Biochemist: What surface does this minibinder cover on its target, a MaoC-like domain-containing protein from Chloroflexota?

The target sequence: MKKYTQGYRLKSHSMKVTQNNVIMYSEASGDKNPIHINQDFASKSMFKETIAHGMMIGAFLSEFLFSEFGDAWLKKGSIDIKFKLPIFMNEDITATSTVSNIENNMIKLNIAVIKKDGTEAVKGYATVKI

The starting binder, 81 residues long: MSRRKRLLEVIVGTEQVDDRTYRLALIVAIEDEDGNITLVGVIYTVRVSDDGFTIEVDEEDLDDPEVKRISALPPNLDFFF

Folding the sequences together gives this model.
Amino acid sequence: MKKYTQGYRLKSHSMKVTQNNVIMYSEASGDKNPIHINQDFASKSMFKETIAHGMMIGAFLSEFLFSEFGDAWLKKGSIDIKFKLPIFMNEDITATSTVSNIENNMIKLNIAVIKKDGTEAVKGYATVKI
Amino acid sequence: MSRRKRLLEVIVGTEQVDDRTYRLALIVAIEDEDGNITLVGVIYTVRVSDDGFTIEVDEEDLDDPEVKRISALPPNLDFFF
Repeated sequence: MKKYTQGYRLKSHSMKVTQNNVIMYSEASGDKNPIHINQDFASKSMFKETIAHGMMIGAFLSEFLFSEFGDAWLKKGSIDIKFKLPIFMNEDITATSTVSNIENNMIKLNIAVIKKDGTEAVKGYATVKI
Repeated sequence: MSRRKRLLEVIVGTEQVDDRTYRLALIVAIEDEDGNITLVGVIYTVRVSDDGFTIEVDEEDLDDPEVKRISALPPNLDFFF
């Protein structure tokens, strides 16, 4: 609690996105949209190859926030994100966050998912009540 | 803090409550400071917009009636991104 001040940067989290991860997520979630799992379908799309599920990236961000805030994240957390770029297979992505505001035990955070080259694929905000 | 928990999340059921809103029931395993593992029920409320979504997280008990109700539904998310 005392360490959280405006501008405080959370420890980042990274993962490599693989087609196997995406296929397993599709089976677990029931999201079988062919844009994620069917190479032929994706090759004819505007993306030209399969892309990761948005909600899989949401799960990655949830894990990231849990690693920092633990039970406080699970009790009453929220995120609001926008997708700026697709995330492709075999890409390394990193979740980053900076504290933007603290009021009455509510921590507000800027969050992003960045690719290895530094581009922002996902941008958004999170809240955690501590 | 760093040794307290291992987050394991499993989606066990989904419900589409309107055109843009889903509720997900999850089981989450939490390891406490003493090394004991407990299972908690979690509800995600997901609201889908044109270019993204929100997730609101609510911790419940595994025995919570809403967790149990949603857990009986098959997983069925349908997001385009």

Structural biologist: It covers an exposed strand edge and the neighbouring helices and loops. The binder's fourth strand pairs with the target strand running from G77 to F83, while its C-terminal loop lies across target S29, F47 and M55. All structures here are modelled, and all effects on binding are predicted from them rather than measured.

Biochemist: Call the best design at any point the parent sequence. What does the first trial, binder substitution S49R, do?

Structural biologist: It outperforms the start in silico. On the binder's third strand, S49 only grazes target K82. The longer, positive arginine forms a salt bridge with target D80 and a hydrogen bond to the backbone of I81, which probably explains the gain. S49R is carried forward.

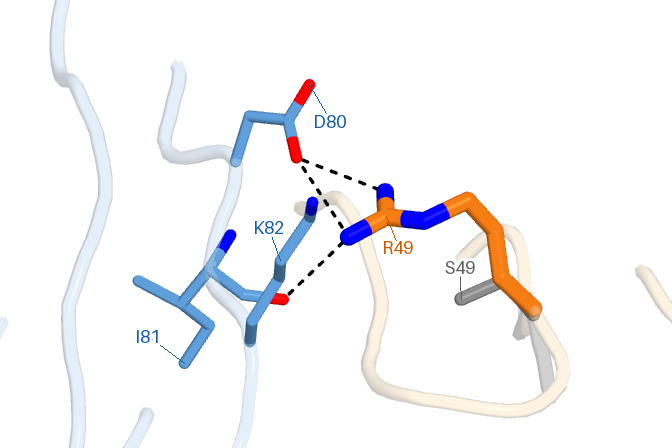
S49R beside target D80, I81 and K82, with the old side chain gray, the new one orange and target residues blue. In every panel, a dashed line is a polar contact in that particular model; a bond that most other predictions lack is treated as absent in the text.

Biochemist: What about V57F+L77N+F79Q?

Structural biologist: That comes out behind in the prediction. On the fourth strand, F57 keeps valine's contacts with target W73, L74 and G77 and adds K76. In the binder's loop, however, N77 loses its hold on target S29, and Q79 gives up phenylalanine's packing against M55. Those losses may matter, but the three substitutions aren't separated.

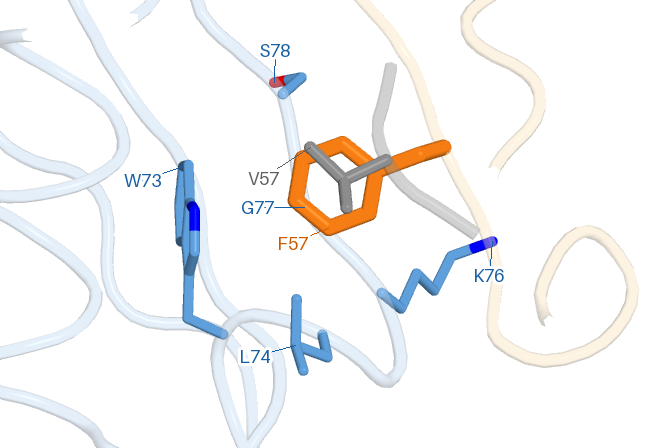
V57F with target W73, L74, K76 and G77.

Biochemist: And R4F+I30E+V57P?

Structural biologist: The calculation strongly disfavors it. Binder R4 loses its salt bridge to target D71. On the second strand, E30 puts a negative charge near that same aspartate and loses isoleucine's contact with target L74. P57 drops the backbone hydrogen bond to target G77. Each could contribute.

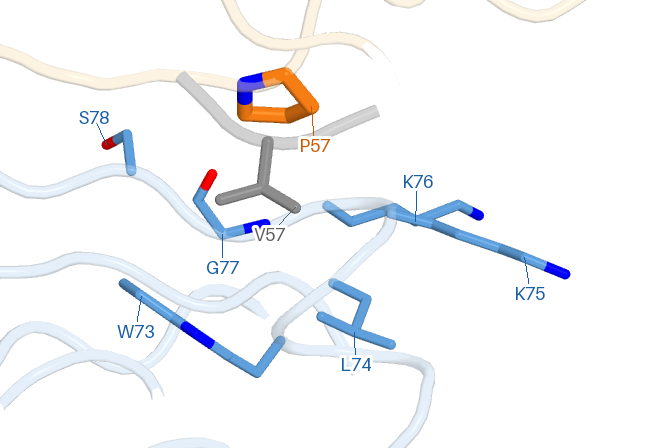
V57P with target residues W73 through S78.

Biochemist: How does V57N fare?

Structural biologist: It underperforms the parent sequence in silico. Asparagine preserves the pairing with target G77 and adds a hydrogen bond to the backbone of W73, but no longer rests against L74. The new bond apparently doesn't repay the lost hydrophobic contact.

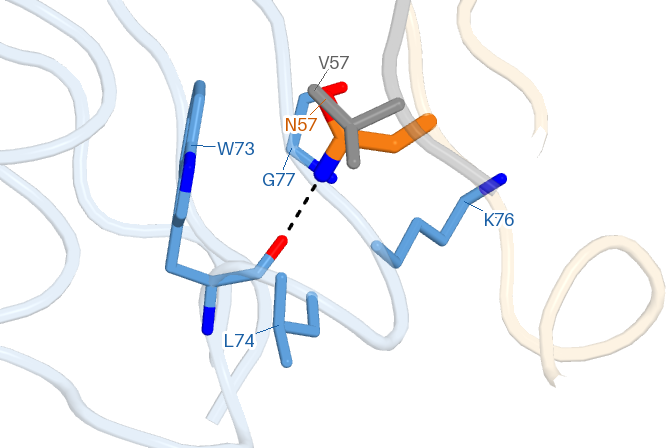
V57N among target W73, L74, K76 and G77.

Biochemist: What happens with P75K, in the binder's C-terminal loop?

Structural biologist: The prediction is essentially unchanged, so it isn't kept. Like proline, lysine touches target S29, and it adds packing and a hydrogen bond at A28. Meanwhile, binder N76 and L77 lose their backbone bonds to S29, so gains and losses may cancel.

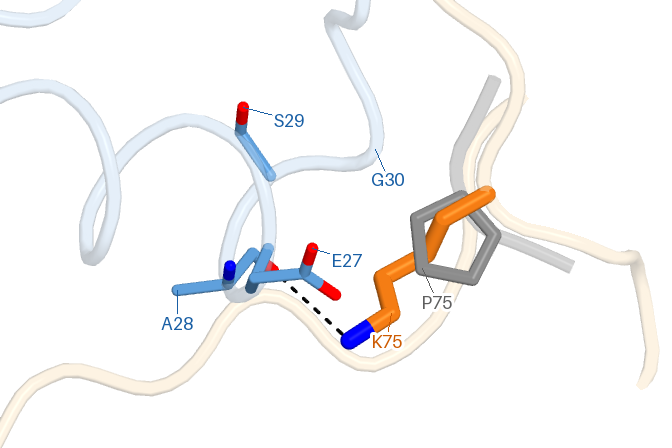
P75K alongside target A28 and S29.

Biochemist: And V57P by itself?

Structural biologist: It comes out far behind in the prediction, and the binder can't be placed reliably, so there are no new contacts to read. Proline lacks a backbone NH and fits strands poorly, so it plausibly disrupts the pairing valine makes with target G77. It could also account for much of the result with R4F+I30E+V57P.

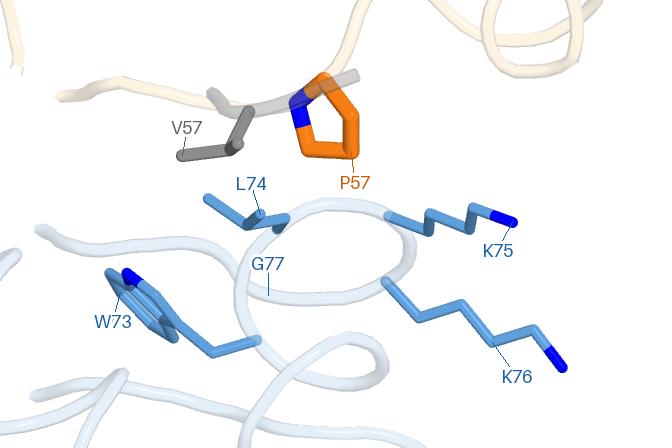
V57P with target residues W73 through G77.

Biochemist: What does E59S do, further along that strand?

Structural biologist: It ties with the parent sequence in silico, and E59 stays. Both residues lie against target L74 and bond to it backbone to backbone, which suggests that glutamate's charge adds little here.

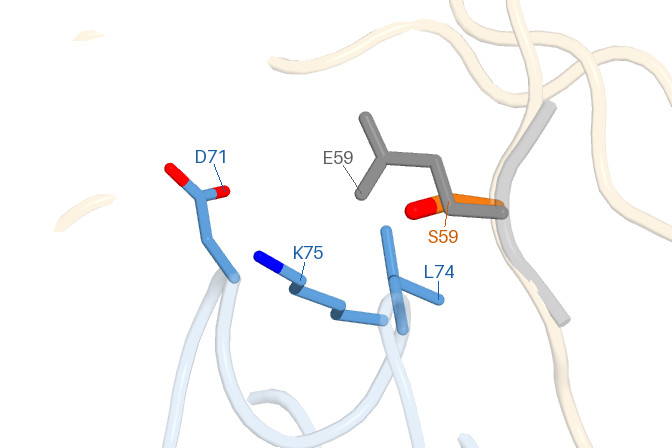
E59S near target D71, L74 and K75.

Biochemist: How about T14D, on the first strand?

Structural biologist: It underperforms by a wide margin in silico. Threonine and aspartate both merely brush target S29, and binder F81 even gains a hydrogen bond to target H36. The contacts don't explain this result.

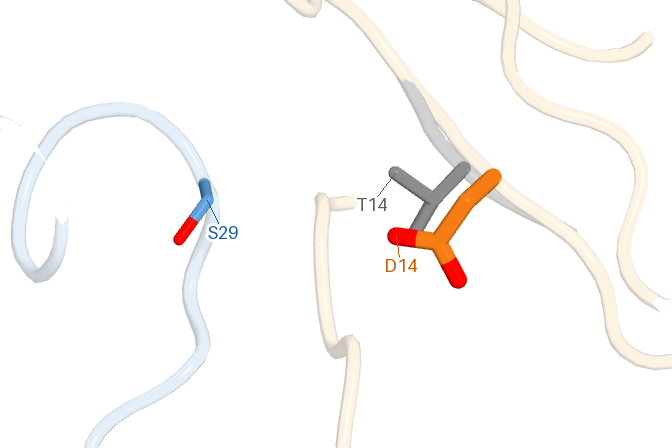
T14D next to target S29.

Biochemist: What comes of I30L+P75K+D78N?

Structural biologist: The combination comes out ahead in the prediction and becomes the parent sequence. L30 covers target F66 and L74, as isoleucine does, and binder K75 again bonds to the backbone of target A28. Where binder D78 has no consistent partner, N78 sits against target N33 and hydrogen-bonds to it. The backbone of binder F79 also gains bonds to target D31 and N33.

Removing a negative charge near target D31 may let the loop settle closer. Still, P75K alone makes no clear difference and the other two aren't isolated, so the credit belongs to the set.

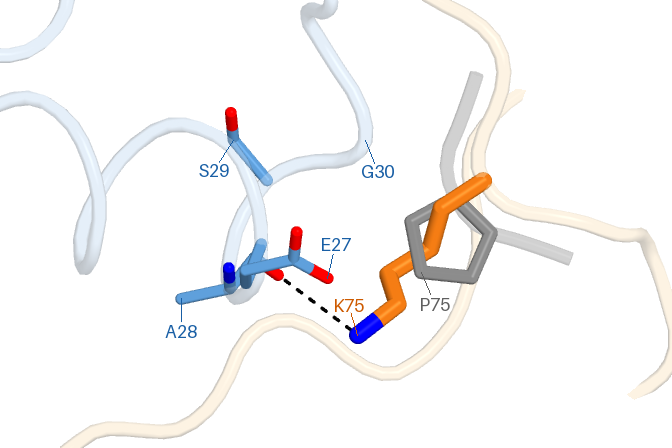
P75K with target E27, A28, S29 and G30.

Biochemist: From that parent sequence, what does R6Y do?

Structural biologist: It is disfavored by the calculation. Either side chain on this first strand lies against target E63 and F66, but elsewhere binder F53 loses its packing with target G58, and binder K75 with target A28. Those shifts may be the cost, or arginine may better complement the acidic E63.

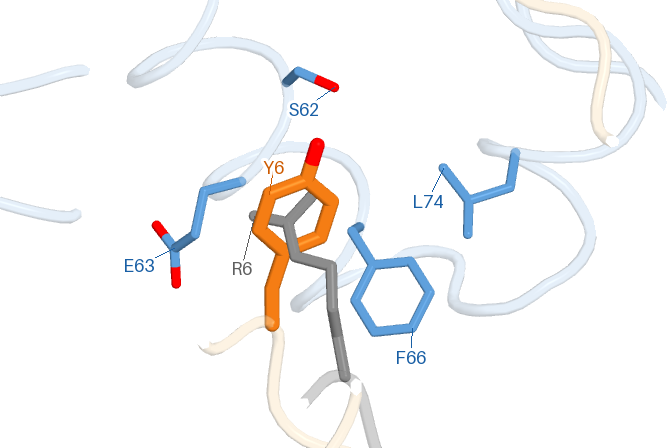
R6Y beside target S62, E63, F66 and L74.

Biochemist: And D34N?

Structural biologist: It comes out level in the prediction and isn't adopted. Neither residue in this binder loop makes lasting contact with the target. A salt bridge from binder D51 to target K82 appears, without evident benefit.

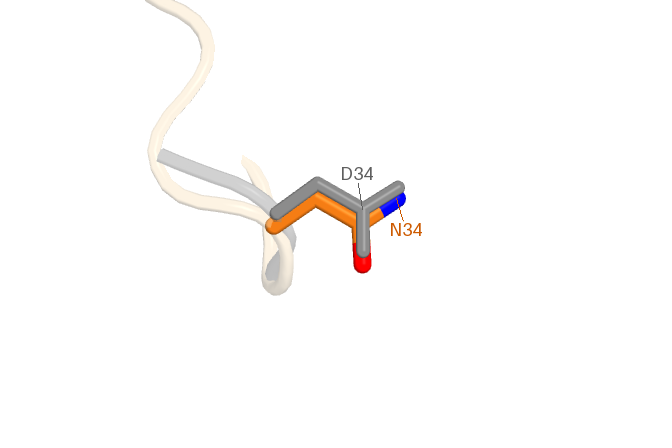
D34N, with no target residue close enough to draw.

Biochemist: How does the trial of V57N+S71A+F80L turn out?

Structural biologist: It underperforms in silico. N57 again loses valine's contact with target L74. Binder F80 nestles against target I35 and F47, whereas the smaller leucine holds neither. Position 71, in the binder's helix, has no stable target partner either way. V57N is already unfavorable alone, so any added cost of F80L is uncertain.

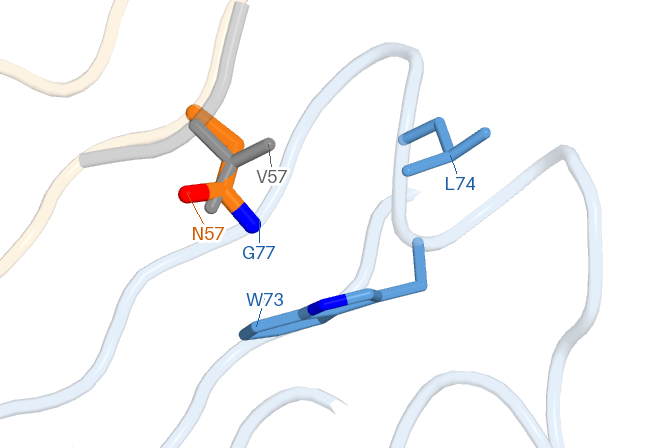
V57N with target W73, L74 and G77.

Biochemist: What about V42A+I55V+N78F?

Structural biologist: That falls behind the parent sequence in the prediction. Binder V55 retains the strand pairing with target I79 but, one carbon smaller, no longer reaches target M55 and G58. Binder F78 still touches target N33 but lacks asparagine's hydrogen bond. Binder position 42 only skims target L74 in both versions. The lost packing and lost bond are both plausible causes.

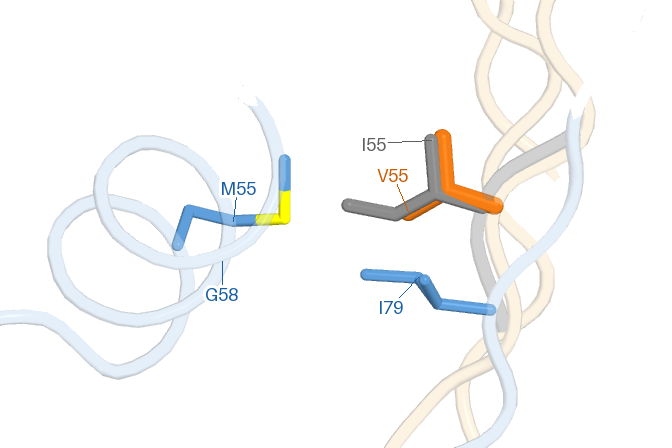
I55V with target M55, G58 and I79.

Biochemist: And Q16E?

Structural biologist: The calculation shows no real preference, so Q16 stays. Neither residue at this first-strand position engages the target consistently, which probably explains why the charge is tolerated.

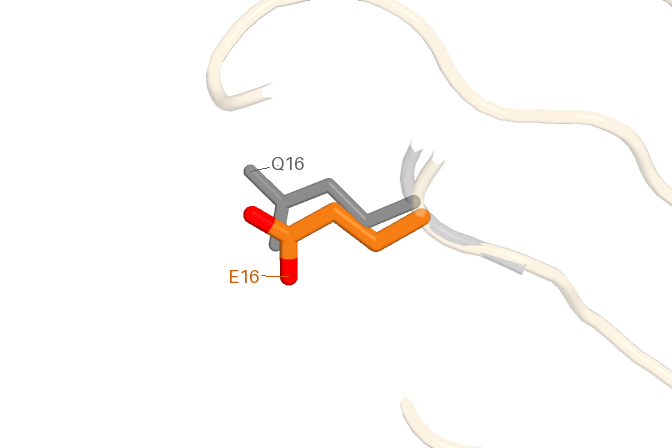
Q16E, with no target residue near enough to show.

Biochemist: What does L24Y+F53R+F79V give?

Structural biologist: It is heavily disfavored by the calculation, with no trustworthy arrangement of the complex. In the parent sequence, binder F53 sits among target G54, M55, G58, I81 and F83. Binder F79 also leans on M55, which binder L24 scarcely reaches. Putting a charge into that nonpolar patch while shrinking a neighbour could be costly, though no single substitution can be blamed.

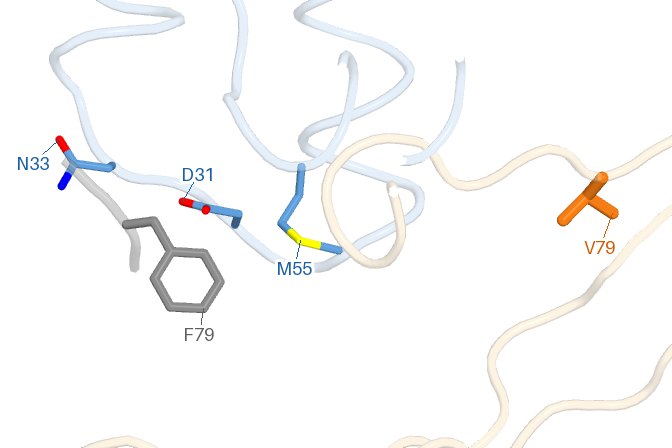
F79V laid onto the earlier design's pose, with target D31, N33 and M55.

Biochemist: And F53Y+T54K+L77Y?

Structural biologist: It comes out behind in the prediction. Binder Y53 keeps the backbone bond to target I81 but loses packing against G58 and I81. K54 touches target D80 as threonine does, without a salt bridge, and Y77 adds target S29 to leucine's contact with D31. The hydroxyl of Y53 may suit the nonpolar patch poorly, but it isn't examined alone.

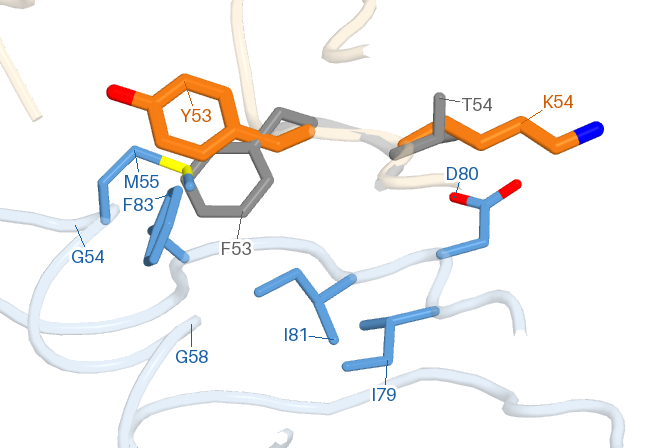
F53Y+T54K with target G54, M55, G58, D80, I81 and F83.

Biochemist: Which design is best overall?

Structural biologist: The one carrying I30L+S49R+P75K+D78N. It far outperforms the start in silico, and its interface is predicted with confidence.

Its sequence: MSRRKRLLEVIVGTEQVDDRTYRLALIVALEDEDGNITLVGVIYTVRVRDDGFTIEVDEEDLDDPEVKRISALPKNLNFFF

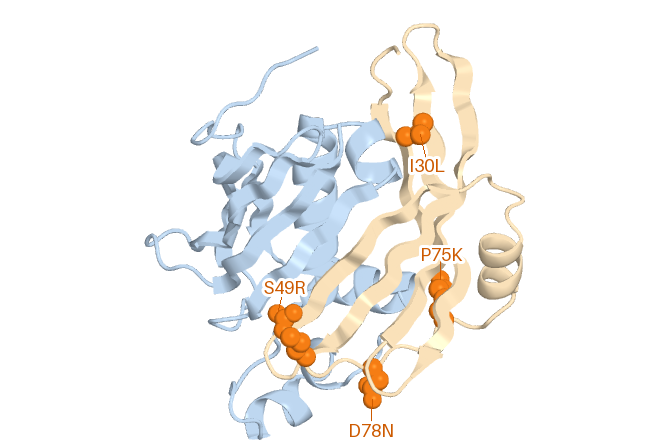
The final complex, with the target pale blue, the binder pale orange and side chains that differ from the start as orange spheres.

Biochemist: So what does this target want from a binder?

Structural biologist: The predictions favor an intact strand pairing, with binder positions 53, 55 and 57 bonded to target I81, I79 and G77 and carrying nonpolar side chains. The evidence is clearest at 57, where valine against target W73 and L74 is preferred to asparagine or proline. Support for binder F53 and I55, a hydrophobic residue at 30, and the loop aromatics F79 and F80 comes from combined substitutions.

Around that core, they favor arginine at binder position 49, reaching target D80. They also favor binder L30, K75 and N78 as a set, with the loop hydrogen-bonded to target A28, D31 and N33. They disfavor proline at binder position 57, aspartate at 14 and tyrosine at 6. Less certainly, they argue against negative charge beside target D71 and polar groups in the patch around target M55.